# Side-chain changes in a minibinder against UmuD

The target was the error-prone repair protein UmuD from Microvirgula.

Target sequence: MPDAPRVAIPLAGVSVRAGLPSPAADFESEQLDLNDYLLRDAPSTIMYRVKGLSMIGCGIDEGDLLVIDRKLEAGHNDIVLAEIPGEGATVKRLYRKGGRVALLPENPDFEPMEFCGEQELLLVGVVTGCIKKFR

Starting minibinder: MSYVDRLELAFLQVYRERKARLERENPGSARRRRIFRQILNRVENALQSIQNNPYSEEEQFRRFERAMRRLMRRFPGVVDEEFFERFVRLLQ

This is the structural model for those sequences.
């Protein structure tokens, strides 16, 4: 059985407006495979469905599909997927600076989660992409 | 509509009713507003985990019920037995 096929999709070479070049010209000049574009490393990647509204301030909405890299080292200000023992799972902005470790929502209706140290939370991975479908 | 969405909608309906009542009784309490935000965080955490695991509806309910019991212990002034009973009725 072959691996999943690559699907080359034309990348438009100019701003979208009236009078765009023909699709055939675009197809020949630049190609984009969505897996290559979205995935830093496919074996380390999982997809994760967003529930809730705590990240709407950075454009992550309910029902969005997140691209999460489980092997990328999370840094300060990365968006991460974390497990909180006894609490569940969360997608938040990681604050890790000056001895403070926190998971920050991007919505003022939600409260930051504070930690005494990194051992109190399990970082599952770094969010590297967010996919919205309108249709 | 998925079952996890039904859990969320039922909870939020009761939550909004309770929040409105408590806001009328003691307007402008910063402590209570922080409690409301903490409740939403914990509910989102539970629902996020439930949504992304292959649990049956029965397992989803049990896990959400455990989360609600934790809320009842931590924030009994907002999430109490009356709250839980109304939630169950709406879910049915």
């Amino acid at each position: 059985m072959p691996d999943a096929p690559r699907v080359a999709i034309p990348l438009a070479g100019v701003s979208v407006r009236a009078g765009l070049p023909s699709p055939a010209a675009d197809f020949e000049s630049e190609q984009l495979d969505l897996n290559d574009y979205l995935l830093r490393d496919a074996p380390s990647t999982i997809m994760y469905r967003v529930k809730g509204l705590s990240m709407i301030g950075c454009g992550i909405d309910e029902g969005d599909l997140l691209v999460i890299d489980r092997k990328l080292e999370a840094g300060h200000n990365d968006i991460v997927l974390a497990e909180i023992p006894g609490e569940g799972a969360t997608v938040k902005r990681l604050y890790r600076k000056g001895g403070r470790v926190a998971l920050l929502p991007e919505n003022p209706d939600f409260e930051p989660m504070e930690f005494c140290g990194e051992q109190e939370l399990l970082l599952v991975g770094v969010v590297t992409g967010c996919i919205k479908k309108f249709r | 509509m998925s079952y996890v969405d039904r859990l969320e909608l039922a909870f939020l309906q009761v939550y909004r009713e309770r929040k409105a009542r408590l806001e009328r009784e003691n307007p402008g309490s910063a402590r209570r507003r922080r409690i409301f935000r903490q409740i939403l965080n914990r509910v989102e955490n539970a629902l996020q985990s439930i949504q992304n695991n292959p649990y049956s509806e029965e397992e989803q309910f049990r896990r959400f019920e455990r989360a609600m019991r934790r809320l009842m212990r931590r924030f009994p002034g907002v999430v109490d037995e009356e709250f839980f009973e109304r939630f169950v009725r709406l879910l049915q």

All structures and binding outcomes described here came from computational prediction, and none was measured.

## Binder position 48 and the target strands

Round 1 introduced Gln48Phe in helix 2 of the binder. The glutamine had rested against target Tyr48, Lys51 and Ala89 and hydrogen-bonded to the Lys51 backbone. The change was computed to be favorable and became the baseline. Phenylalanine gave up the hydrogen bond but kept those neighbors and also reached target Leu81 and Val91. Covering this largely nonpolar patch probably outweighed the lost polar contact.

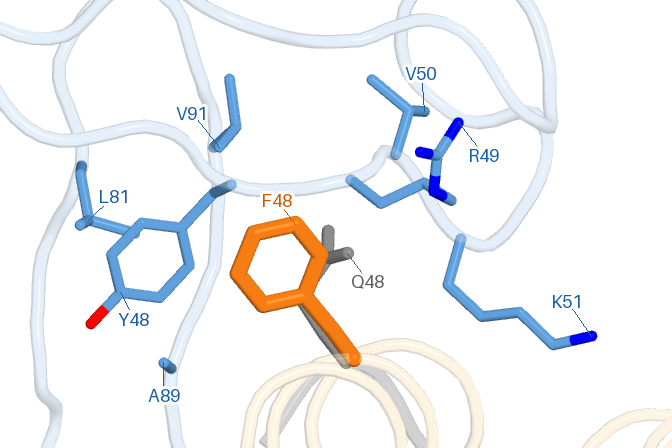
Gln48Phe beside target Tyr48, Lys51, Leu81, Ala89 and Val91, with the old side chain in gray, the new one in orange and target residues in blue. These views use one predicted model apiece and draw its polar contacts as dashes; the text follows the consensus of the predictions, so the two can differ.

In round 2, Phe48Val replaced the ring that spanned target Tyr48, Leu81 and Val91. The computed outcome was strongly unfavorable, and phenylalanine stayed. The variant could not be placed reliably on the target. Valine is also hydrophobic, but was probably too short to cover the patch.

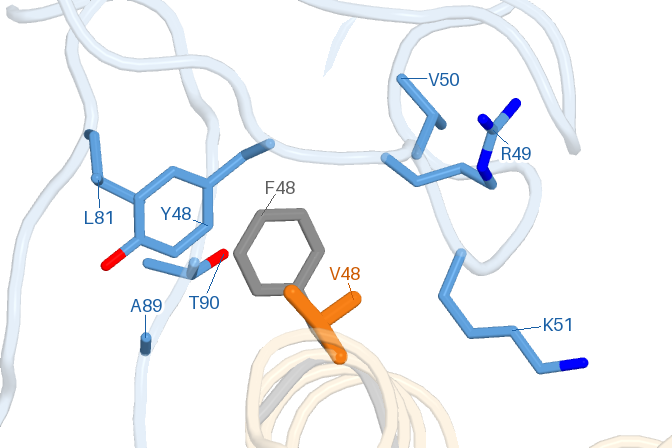
Phe48Val laid onto the baseline pose, near target Tyr48, Leu81 and Ala89.

Round 3 paired Phe48Leu, at the same patch, with Val4Ile in helix 1, where the valine had only grazed target Lys51. Together they were computed to be highly unfavorable and were dropped. No dependable binding mode emerged. The two effects could not be separated, although the result was consistent with a preference for a large, flat ring at position 48.

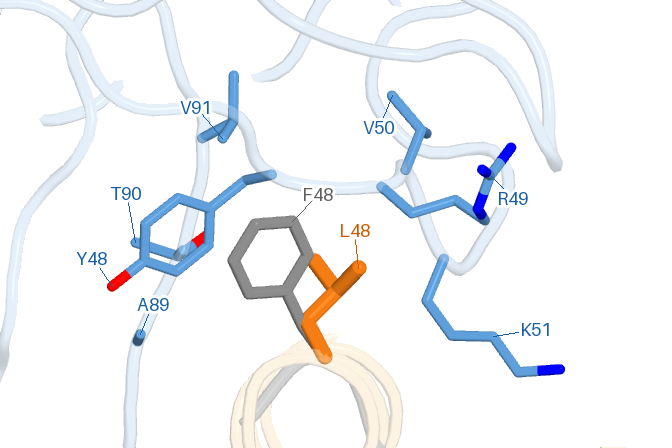
Phe48Leu laid onto the baseline pose, near target Tyr48, Ala89 and Val91.

## Charged positions facing the target loops

Round 4 tested Glu8His in helix 1. The binder's glutamate had formed a salt bridge with target Lys51 but also lay near the like charge of target Glu62. This change was computed to be favorable and joined the baseline. Histidine lay against Lys51 and hydrogen-bonded to it, so a mostly neutral ring may have kept the useful contact while easing repulsion from Glu62. Elsewhere, binder Val4 settled against Lys51, binder Arg42 and Asn45 made new contacts with target Glu87, and binder Glu44 lost a salt bridge to target Lys92.

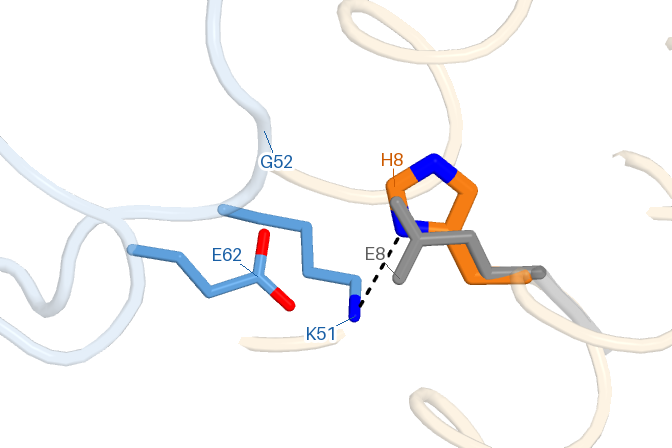
Glu8His with target Lys51, Gly52 and Glu62.

Glu44Pro followed in round 5. In the baseline, this helix 2 glutamate touched target Gly52 and Phe110 and hydrogen-bonded to the backbone of target Leu53. Proline was computed to be very unfavorable and was not kept. The model found no convincing complex. Proline cannot make that side-chain hydrogen bond and, lacking an amide hydrogen, probably also disturbed the helix.

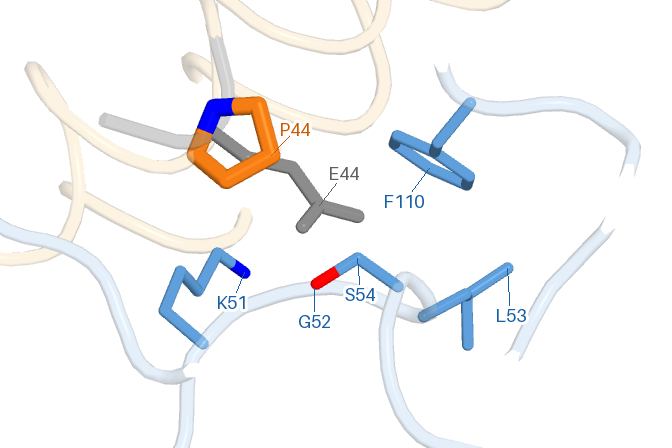
Glu44Pro laid onto the baseline pose, near target Gly52, Leu53, Ser54 and Phe110.

Round 6 made the change Arg42Lys, at a binder residue that lay against target Glu87 and formed a salt bridge with it. The computed effect was essentially neutral, so the baseline retained arginine. Lysine reproduced both interactions, suggesting that either long, positive side chain could serve here.

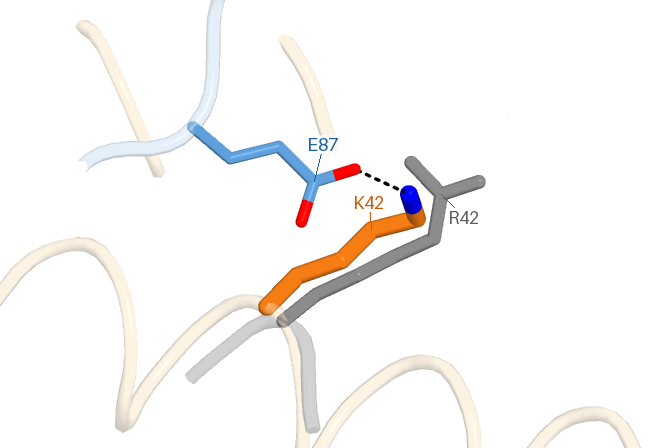
Arg42Lys beside target Glu87.

In round 7, Glu44Ser shortened the binder side chain that reached target Gly52, Phe110 and the Leu53 backbone. The calculation rated it strongly unfavorable, and it was discarded. Serine merely brushed target Lys51 and Gly52, apparently too short to reach the backbone that had anchored the glutamate. Contacts of binder Val4 with Lys51 and binder Arg37 with target Asp109 also disappeared.

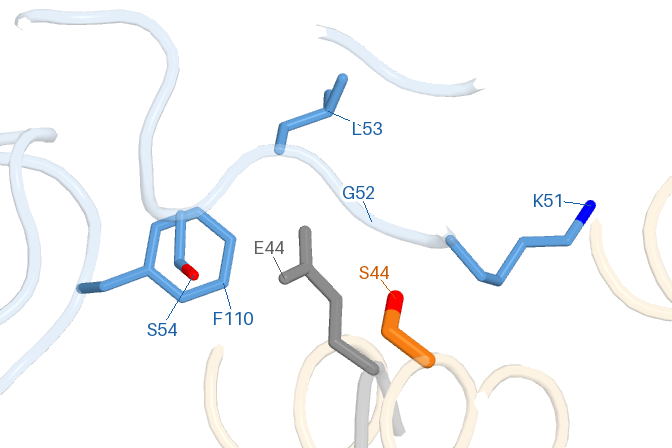
Glu44Ser with target Lys51, Gly52, Leu53 and Phe110.

Round 8 reversed the charge of the same loop-binding glutamate with Glu44Lys. This was computed to be highly unfavorable, leaving the baseline unchanged. The variant's position on the target was uncertain. Lysine has ample length, but it cannot accept a hydrogen bond from a backbone amide, and it may have been repelled by nearby target Lys92.

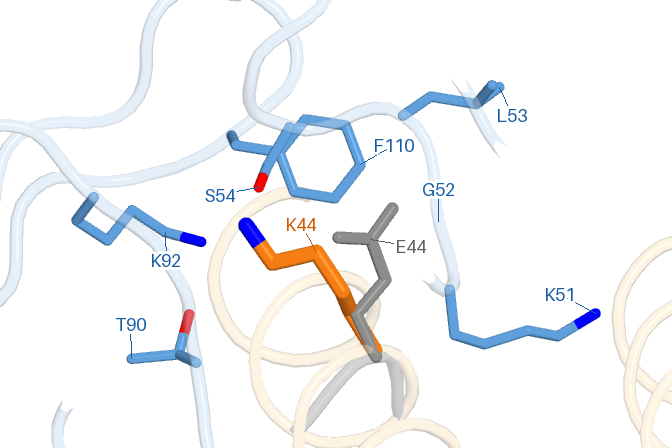
Glu44Lys laid onto the baseline pose, near target Leu53, Ser54, Lys92 and Phe110.

Round 9 applied Asp5Glu in helix 1, where the aspartate formed a salt bridge with target Lys51 while sitting close to target Glu62. The result was computed to be unfavorable, and aspartate remained. Glutamate lost the salt bridge and made only marginal contact with Lys51. Since the charge was the same, the extra methylene probably moved the carboxylate out of position.

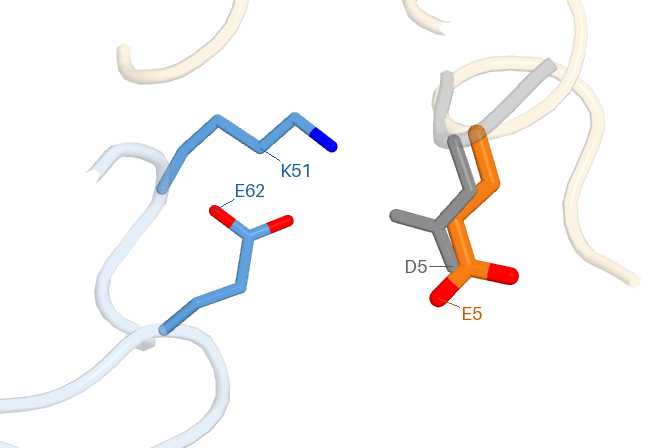
Asp5Glu with target Lys51 and Glu62.

In round 10, Glu44Gln put an amide in place of the binder carboxylate that met the target Leu53 backbone, beside Gly52 and Phe110. The change was computed to be unfavorable, though less so than the earlier ones at this position, and was set aside. Glutamine preserved all of these contacts, while binder Val4 drew away from target Lys51. The local contacts therefore did not explain the penalty. A charged carboxylate may be a better partner than a neutral amide for the loop's backbone.

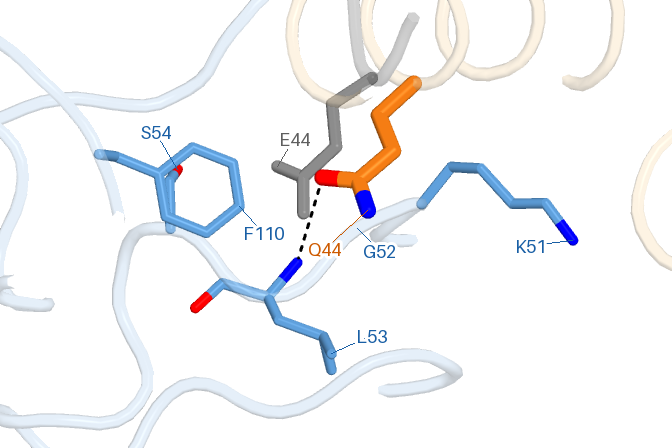
Glu44Gln with target Gly52, Leu53, Ser54 and Phe110.

Round 11 examined Asp5Tyr, again at the binder aspartate paired with target Lys51. Tyrosine was computed to be very unfavorable and was not adopted. No trustworthy arrangement of the two proteins was obtained. Taken with the glutamate result, this suggested that position 5 needed both a negative charge and a short reach.

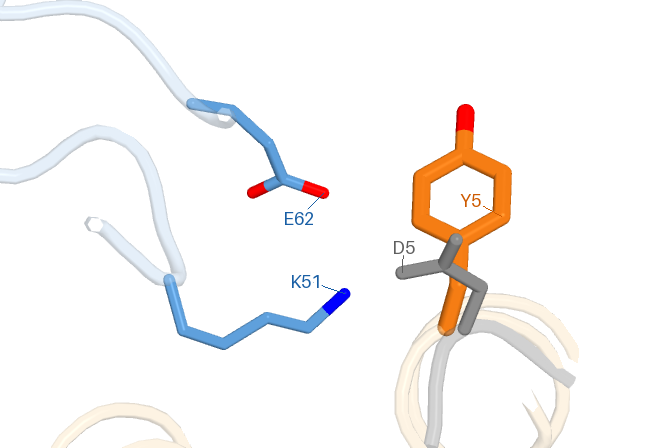
Asp5Tyr laid onto the baseline pose, near target Lys51 and Glu62.

## Along the face of binder helix 2

Round 12 introduced Ser49Val, where the binder's serine sat against target Gly88. The computed effect was strongly unfavorable, so serine stayed. The prediction did not settle on a reliable complex. A neighboring glycine lets a helix approach the target backbone closely, and the branched valine may have been too bulky for that gap.

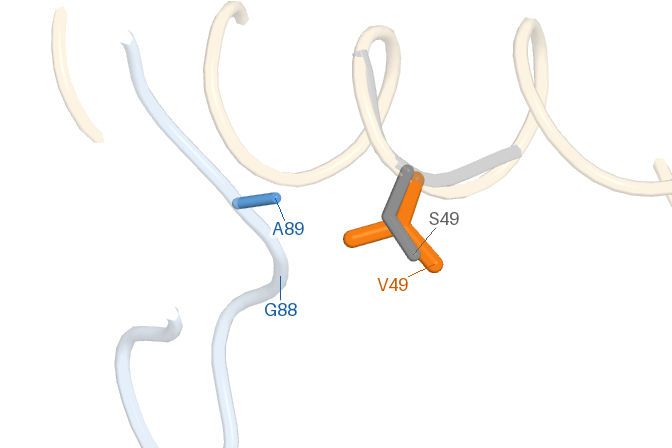
Ser49Val laid onto the baseline pose, near target Gly88 and Ala89.

Round 13 combined Leu40His and Asn41Arg. Both binder residues had touched target Phe110, and the asparagine also contacted target Glu111 and hydrogen-bonded to its backbone. The pair was computed to be highly unfavorable and was rejected. The variant had no well-defined placement. Histidine may have been too polar a partner for the phenyl ring, or arginine too long for the backbone hydrogen bond, but neither was tested alone.

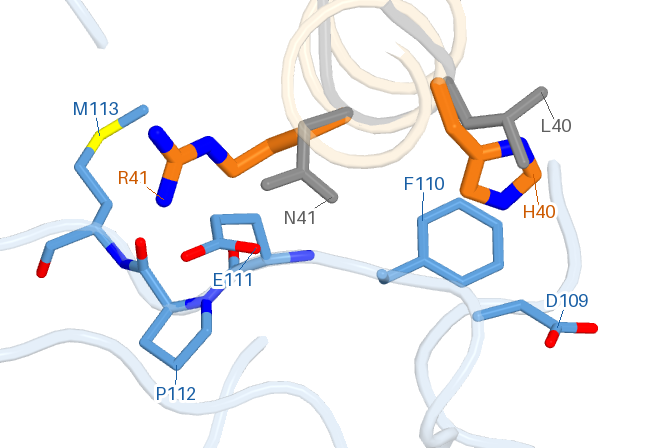
Leu40His and Asn41Arg laid onto the baseline pose, near target Asp109, Phe110 and Glu111.

In round 14, Gln51Met replaced a binder glutamine that hydrogen-bonded to the backbone of target Arg49 and leaned on target Lys51. The calculation found this unfavorable, and the baseline stood. Methionine lay along target Arg49, Val50 and Lys51 without the hydrogen bond, and binder Asn45 lost its contacts with target Glu87. The wider nonpolar contact apparently did not compensate for the lost polar ones.

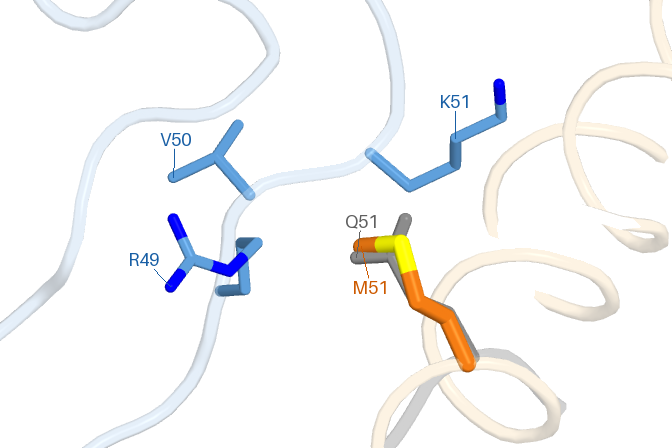
Gln51Met with target Arg49, Val50 and Lys51.

Round 15 brought together Arg37Glu and Glu44Phe. The binder's arginine had stretched along target Asp109, Phe110 and Glu111, forming a salt bridge with the last, while the glutamate held the target Leu53 backbone. This combination was computed to be very unfavorable and was not carried forward. It yielded no credible bound structure. Either change could have been responsible, since one put a negative charge beside an acidic loop and the other removed a hydrogen-bond acceptor.

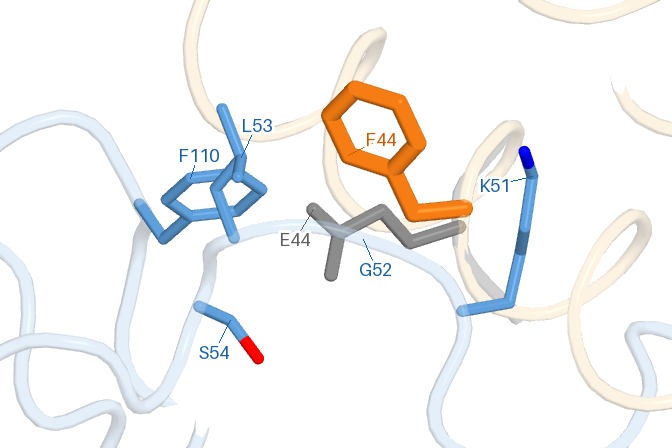
Glu44Phe laid onto the baseline pose, near target Gly52, Leu53, Ser54 and Phe110.

Round 16 paired Gln38Glu with Asn45Met. The binder's glutamine had touched target Glu111. The asparagine had contacted and hydrogen-bonded to target Glu87, and its main chain was hydrogen-bonded to that of target Ala89. The two changes were computed to be favorable, and both entered the baseline. Binder Glu38 still touched Glu111, whereas Met45 kept the main-chain bond and spread across target Ile84, Glu87, Gly88, Ala89, Thr90 and Met113. Binder Arg74 also gained a salt bridge with Glu87. Burial of a second nonpolar patch was a plausible explanation, although the methionine's contribution was not isolated.

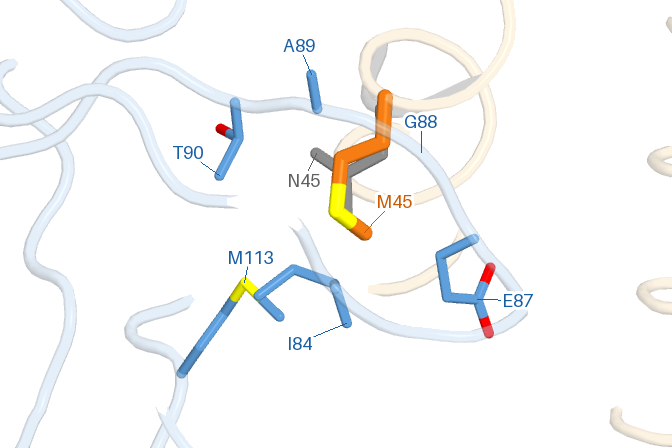
Asn45Met with target Ile84, Glu87, Ala89, Thr90 and Met113.

Round 17 combined Met45Ile, on that patch, with Leu22Phe, at a helix 1 position that had no persistent target contact. The computed outcome was favorable, and this variant became the baseline. Binder Ile45 touched the same target residues as methionine but lost the main-chain bond to Ala89, and Phe22 remained out of steady contact. Binder Glu44 gained a hydrogen bond to the target Ser54 backbone, and binder Arg70 met target Glu87 as the Arg74 salt bridge was lost. The contacts gave no clear cause. The stiffer isoleucine may have fitted better, or phenylalanine may have steadied the binder's own fold.

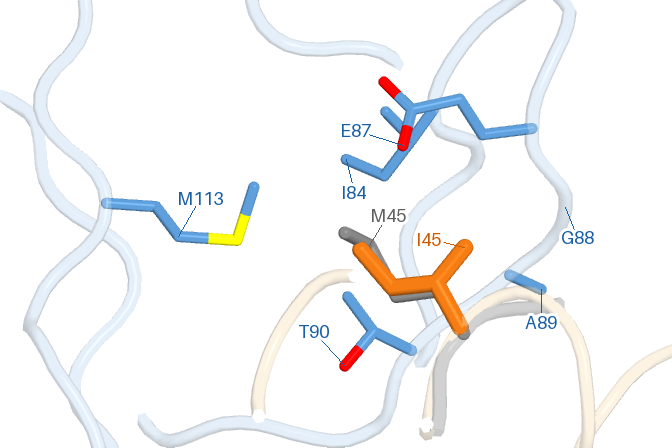
Met45Ile with target Ile84, Glu87, Ala89, Thr90 and Met113.

Round 18 tested Asn41Trp together with Arg42Tyr. The binder's asparagine had hydrogen-bonded to the target Glu111 backbone, and the arginine had formed a salt bridge with target Glu87. The pair was computed to be strongly unfavorable and was discarded. The model could not locate the variant on the target with any certainty. Two bulky aromatics probably displaced polar anchors and may have crowded the interface, but their separate effects were unknown.

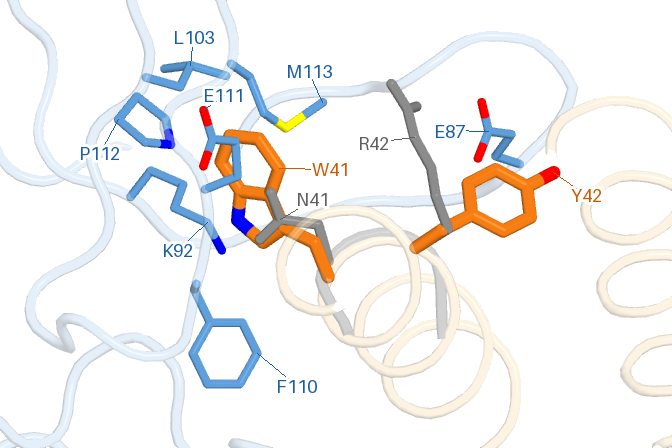
Asn41Trp and Arg42Tyr laid onto the baseline pose, near target Glu87, Phe110, Glu111 and Met113.

## The interface as a whole

The best design came from round 17 and differed from the start by Glu8His, Leu22Phe, Gln38Glu, Asn45Ile and Gln48Phe. It was computed to be far more favorable than the starting minibinder, and its interface was predicted with confidence.

Final minibinder: MSYVDRLHLAFLQVYRERKARFERENPGSARRRRIFREILNRVEIALFSIQNNPYSEEEQFRRFERAMRRLMRRFPGVVDEEFFERFVRLLQ

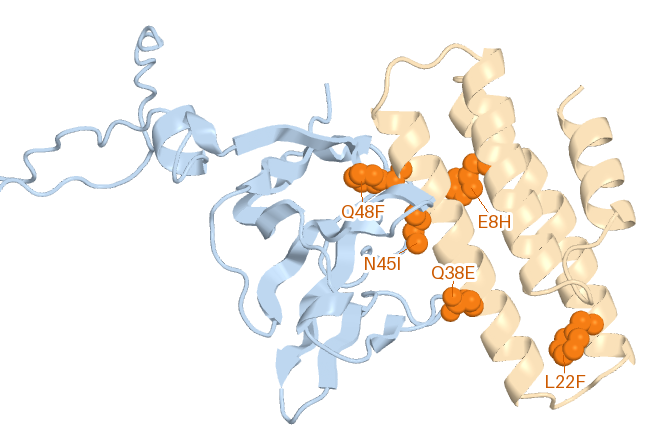
The whole final complex, with the target in pale blue, the binder in pale orange and side chains that differ from the start as orange spheres.

The predictions favored an interface carried mainly by binder helix 2, with two hydrophobic anchors. At binder position 48 they favored an aromatic ring over target Tyr48, Leu81, Ala89 and Val91, and disfavored variants with smaller aliphatic residues. At position 45 the better designs had methionine or isoleucine against target Ile84, Thr90 and Met113, although each arrived with a second change.

Around these anchors, the predictions favored polar groups with the right reach and charge. Binder position 44 called for glutamate to meet the backbone of target Leu53 and Ser54, and even glutamine fell short. Position 42 accepted arginine or lysine opposite target Glu87. Small serine was preferred to valine at 49, and polar glutamine to methionine at 51. In helix 1, a short aspartate at 5 and a histidine at 8 best suited target Lys51 and its acidic neighbor Glu62. Binder Arg37, Leu40 and Asn41 engaged the target loop from Asp109 to Glu111 and appeared worth retaining, though they were changed only in pairs.

The predictions argued against proline or a shortened or positive side chain at binder position 44, and against added bulk at the close contacts of positions 5 and 49. They also warned that a chemically similar residue need not be an adequate substitute when a contact depends on exact length or charge.